# Fitting a minibinder to a Herbaspirillum DUF2867 domain-containing protein

Target sequence: MKTPSAHLVDTDAALLQALPGAGFADAFRITLSDEQARQSAAQLAEQMFRRAPSWVTLLVSIRNRAVAVFGLRAADMQVGDDRHSGVAGFPIIAQSDDMVQLGFDDKHLDFRVWVRRDAATPTSPAQLTLTTAVRTKQLLGRAYLGVIMPFHRCIVPAMLNRLRS

Starting binder sequence: DEFDRNLERAEELMERALEAIARGGYTREAYEREYEELRSNPFFRKYIDPSEFERSKELFLSAR

The site centres on a helical stretch of the target, from L140 to R162, where nonpolar residues such as V147, P150, F151 and I155 lie among arginines. A helix around the target's S54 and a strand bearing its D26 lie alongside. The binder has 64 residues and four helices.

All structures and binding effects here, however believable, are computed rather than measured. Each step is made on the incumbent, the best design so far, and compared with it.

## Along the binder's first helix

Step 1. What does A10V do?

Result: Computed binding holds steady, so the starting design stays. Alanine only grazes the target's F151, whereas the larger valine rests against it. Contacts lost elsewhere may offset that closer fit.

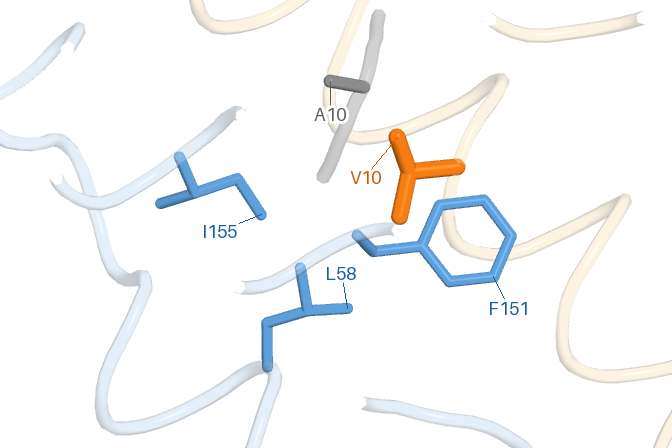
A10V beside target L58, F151 and I155, with the old side chain gray, the new one orange and target residues blue. Only one of the repeated predictions is pictured each time, with dashes for its possible hydrogen bonds; only those that persist from model to model count as bonds in the text.

Step 2. Does removing a charge with E19Q matter?

Result: Computed binding is about the same, and the swap is dropped. Glutamate skims the target's R65, and glutamine skims its L58 and I62, suggesting a peripheral position.

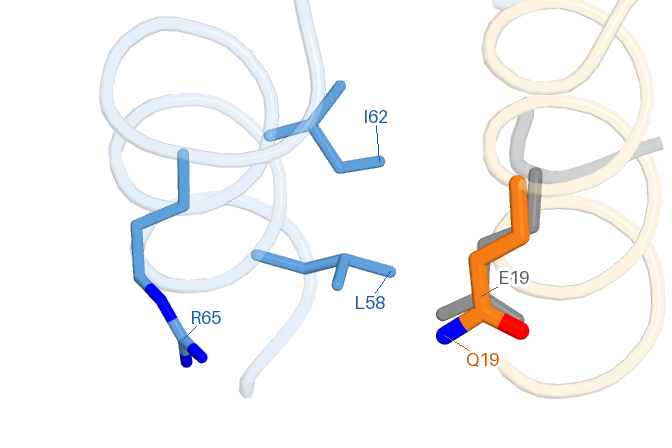
E19Q with target L58, I62 and R65.

Step 3. How does I21E fare?

Result: The incumbent stays, as computed binding hardly moves. Isoleucine lies against the target's A143, Y144 and V147. Glutamate loses A143 but keeps the others, perhaps using the nonpolar stem of its side chain.

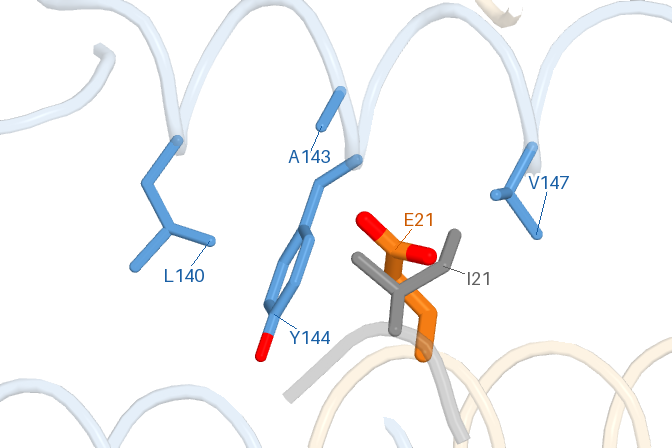
I21E with target L140, A143, Y144 and V147.

Step 4. What follows the charge reversal R23E?

Result: Computed binding is level, and the swap is set aside. Neither side chain makes lasting contact with the target, which probably explains the indifference.

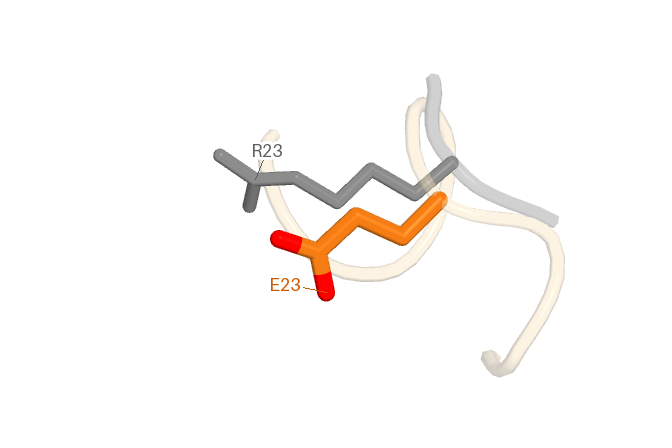
R23E, with the old binder overlaid on the new pose and no target residue near enough to draw.

## The fourth helix and the first

Step 5. What does S56H do in the fourth helix?

Result: Computed binding shows no real change, leaving the starting design in place. Serine sits against the target's G146 and P150, while the bulkier histidine meets M149 and P150, apparently an even trade.

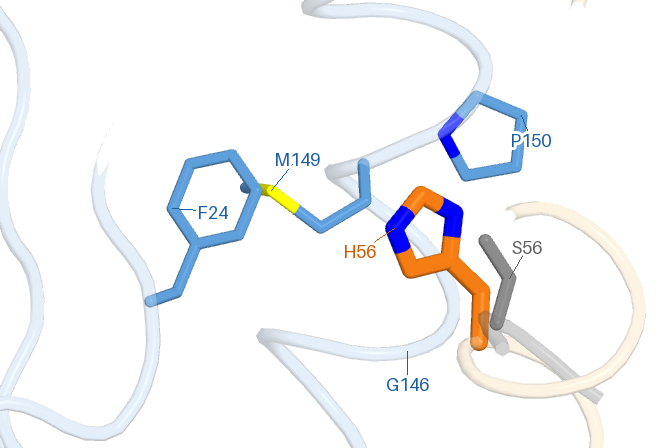
S56H with target F24, G146, M149 and P150.

Step 6. What happens with L7I+L59F, in the first and fourth helices?

Result: Computed binding goes up, and both swaps enter the incumbent. Binder I7 touches the target's I155 just as leucine does. Binder F59 keeps leucine's contacts with target L145 and G146 and also reaches M149. Aromatic rings pair well with methionine, so this may be the source of the gain, but neither swap is tested alone.

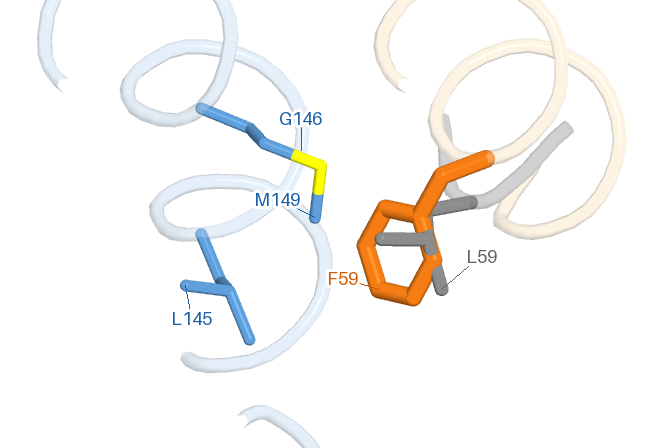
L59F with target L145, G146 and M149, the old binder overlaid on the new pose.

Step 7. How does E52Q, in the fourth helix, fare?

Result: Computed binding goes up sharply, and Q52 is kept. Both residues touch the target's L8 and make a backbone hydrogen bond with its R153. Glutamine gives up glutamate's salt bridge to R153, but lies against that arginine and hydrogen-bonds to the target's D26. Binder S56 also gains a hydrogen bond to R153. A neutral amide probably suits this spot because it can donate a hydrogen bond to an aspartate that would repel glutamate.

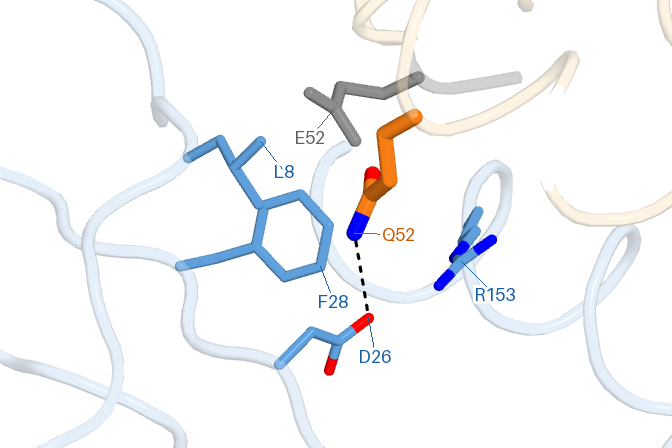
E52Q with target L8, D26, F28 and R153.

## The first helix from end to end

Step 8. What comes of shortening side chains with E11S+I21V?

Result: The pair sends computed binding up and is carried forward. Binder S11 settles against the target's S54, which glutamate only brushes. Binder V21 keeps target Y144 but lets go of A143 and V147. Serine may fit its neighbourhood better, though the swaps cannot be credited separately.

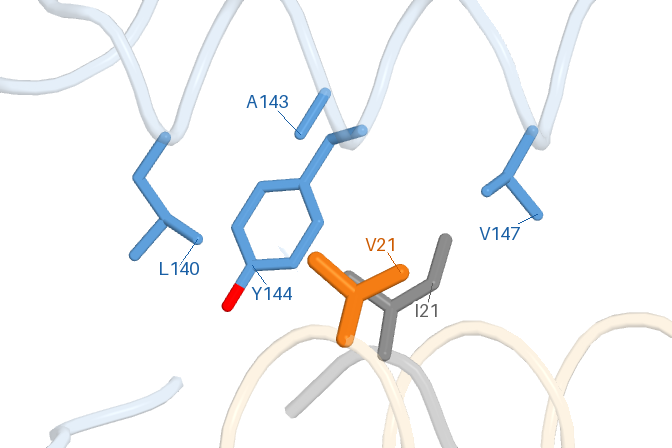
I21V with target L140, A143, Y144 and V147.

Step 9. What does F3D+S11E do?

Result: Computed binding goes down steeply, and the incumbent stands. Binder F3 nestles among the target's R51, A158, M159 and R162, while aspartate finds no stable partner. Restoring glutamate at binder position 11 also loosens the contact with target S54. Either loss could contribute.

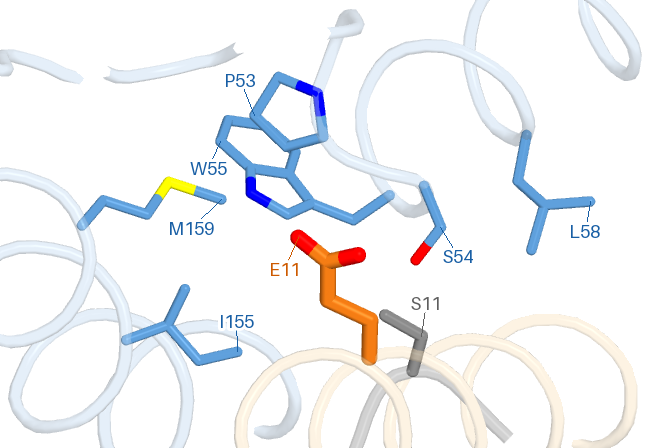
S11E with target P53, S54, W55, L58, I155 and M159.

Step 10. What about F3D+I48L, which includes a loop position?

Result: Computed binding goes far down, so neither swap is kept. Binder L48 touches the target's C154 as isoleucine does, but D3 merely skims target A158, N161 and R162. Suspicion falls on the missing ring.

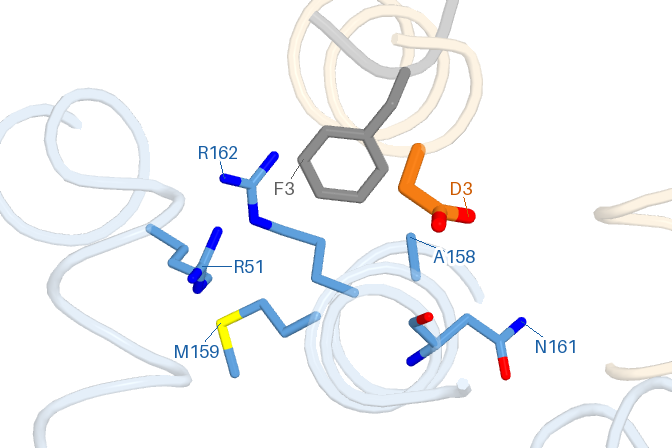
F3D with target R51, A158, M159, N161 and R162.

Step 11. How does F3D behave alone?

Result: It takes computed binding down heavily and is discarded. Here aspartate forms a salt bridge with the target's R162, as does binder D4, yet the ring's contacts with target R51, A158 and M159 are gone. Charge pairing seems a poor substitute for that packing. F3D is enough for a large loss, which leaves the individual effects of S11E and I48L unknown.

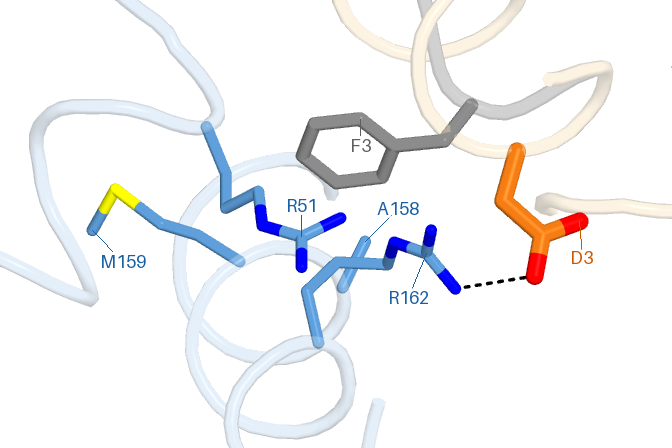
F3D with target R51, A158, M159 and R162.

## The fourth helix and the loop leading into it

Step 12. What is the effect of I48V+A63Q?

Result: Computed binding goes down a long way, and the incumbent remains. In the loop, the shorter valine nearly loses isoleucine's contact with the target's C154. Near the helix tip, alanine rests on target R142, while glutamine only grazes L139. Looser packing at either position could be responsible.

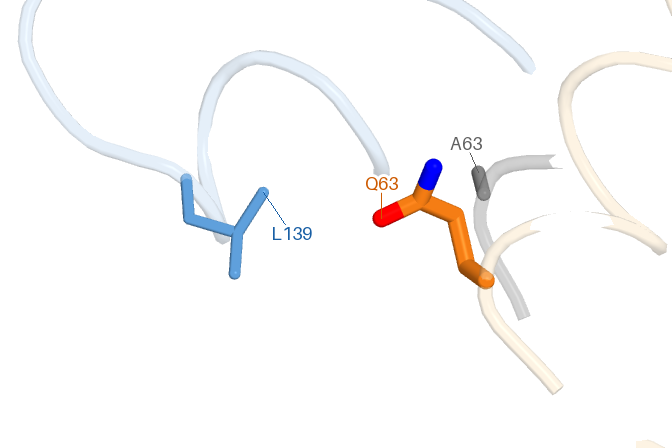
A63Q with target L139, the old binder overlaid on the new pose.

Step 13. Where does D49N+F59S lead?

Result: Both swaps are dropped, as computed binding goes down sharply. Binder N49 has less contact with the target's L8 than aspartate does. Serine at binder position 59 gives up the ring's hold on target L145, G146 and M149, and the hydrogen bond from binder Q52 to target D26 disappears. Uncovering that nonpolar patch is a plausible cause, though not an isolated one.

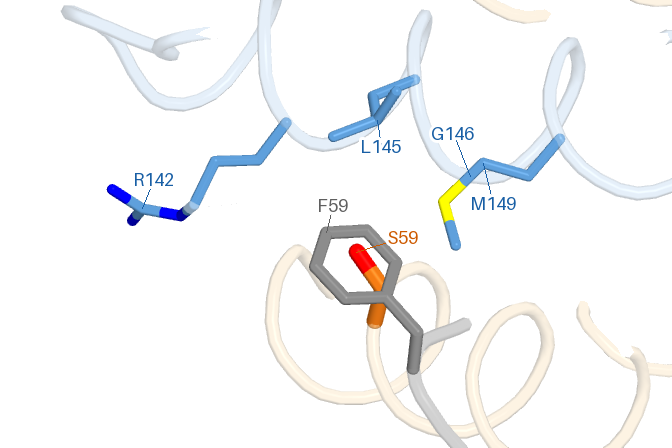
F59S with target R142, L145, G146 and M149.

Step 14. What does A63L do?

Result: Computed binding goes up, giving a new incumbent. Like alanine, leucine rests on the target's R142, and it may cover more of the arginine's hydrocarbon stem. Farther away, binder E8 gains a hydrogen bond to target S54 and binder M14 reaches target L59, so the benefit may not be wholly local.

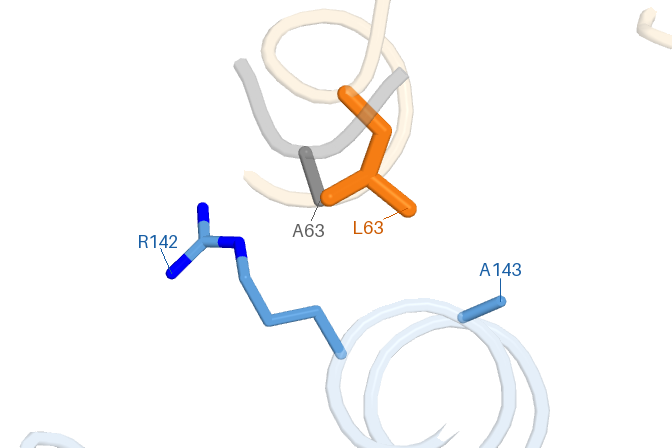
A63L with target R142 and A143.

## Across the target's central helical stretch

Step 15. How does E8H+S56M, in the first and fourth helices, fare?

Result: Computed binding goes down markedly, and the pair is rejected. Binder H8 lacks glutamate's hydrogen bond to the target's S54. Binder M56 retains serine's contacts with target M149 and P150 but loses its hydrogen bond to R153. Either loss may matter. The tolerance of S56H in step 5 comes from a design without that bond to lose.

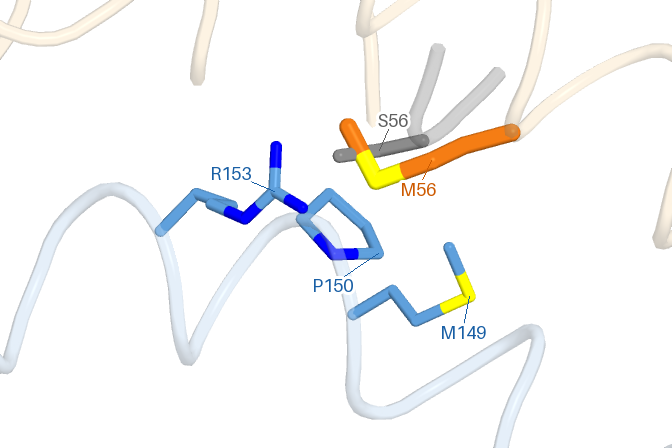
S56M with target M149, P150 and R153.

Step 16. What happens with A10K in the first helix?

Result: Computed binding goes down, so alanine stays. In the incumbent it touches the target's F151 and I155, whereas lysine keeps only F151. Given the earlier tolerance of valine, this nonpolar patch probably disfavors lysine's charge or length.

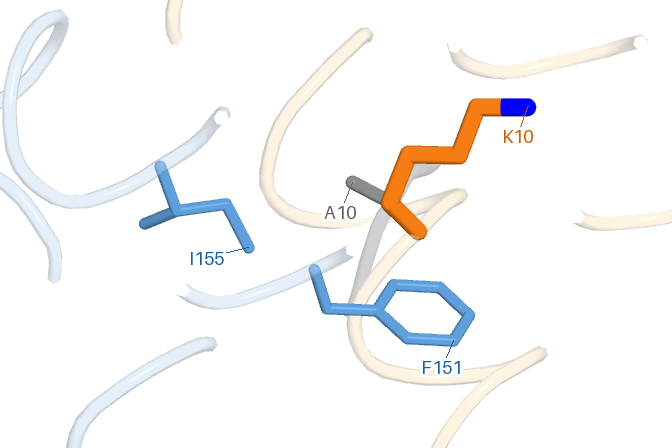
A10K with target F151 and I155.

Step 17. What does Q52F bring to the fourth helix?

Result: It drives computed binding far down, and glutamine is retained. The ring lies against the target's F24, M149 and R153, but the hydrogen bonds with D26 and R153 vanish, along with the L8 contact. New packing apparently cannot compensate in this polar corner.

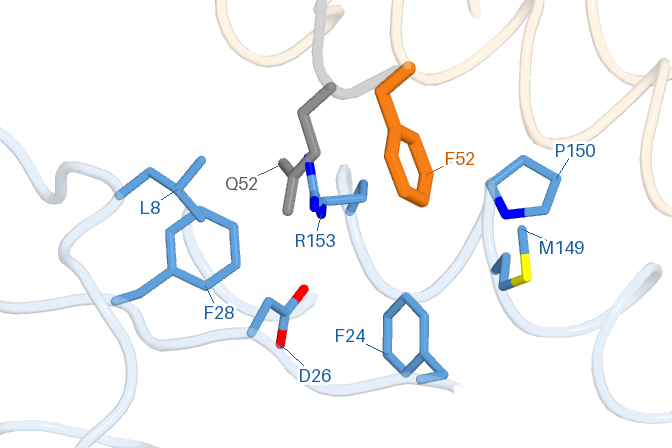
Q52F with target L8, F24, D26, F28, M149, P150 and R153.

Step 18. How does S62E, near the tip of that helix, fare?

Result: Computed binding goes down steeply, leaving the incumbent unchanged. Serine scarcely reaches the target's R142, while glutamate forms a salt bridge with it. The contacts do not explain the loss.

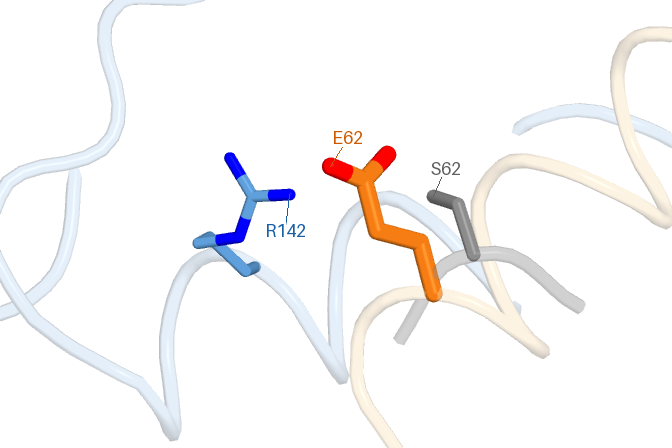
S62E with target R142.

## The whole interface

The best design comes from step 14 and carries L7I+E11S+I21V+E52Q+L59F+A63L. Its computed binding is far above that of the start, and its interface is predicted with confidence.

Final binder sequence: DEFDRNIERASELMERALEAVARGGYTREAYEREYEELRSNPFFRKYIDPSQFERSKEFFLSLR

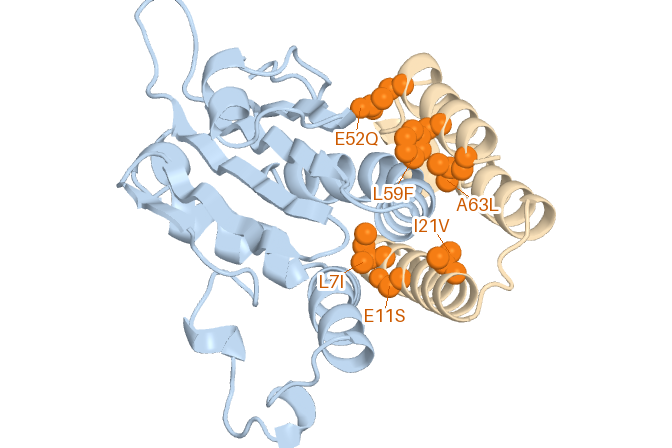
The final complex, with the target pale blue, the binder pale orange and side chains that differ from the start as orange spheres.

The predictions favor a broad nonpolar face, with binder M14, L18, L38, F44 and F53 covering the target between Y144 and I155, although no swap tests these positions. Single swaps give the clearest support to an aromatic ring at binder position 3, a hydrogen-bonding amide at 52 facing target D26, and leucine at 63 against target R142. Paired swaps suggest, less firmly, that the binder should keep phenylalanine at 59, isoleucine at 48, serine at 11, and the hydrogen bonds of E8 and S56. Binder position 10 suits a small nonpolar residue, while 19, 21 and 23 tolerate the changes tried.

The predictions disfavor aspartate at binder position 3, lysine at 10, glutamate or phenylalanine at 52, and glutamate at 62. Despite the target's many arginines, a salt bridge is no guarantee of better computed binding: acids at binder positions 3, 52 and 62 can each form one, yet each fares far worse than the neutral residue in the final design.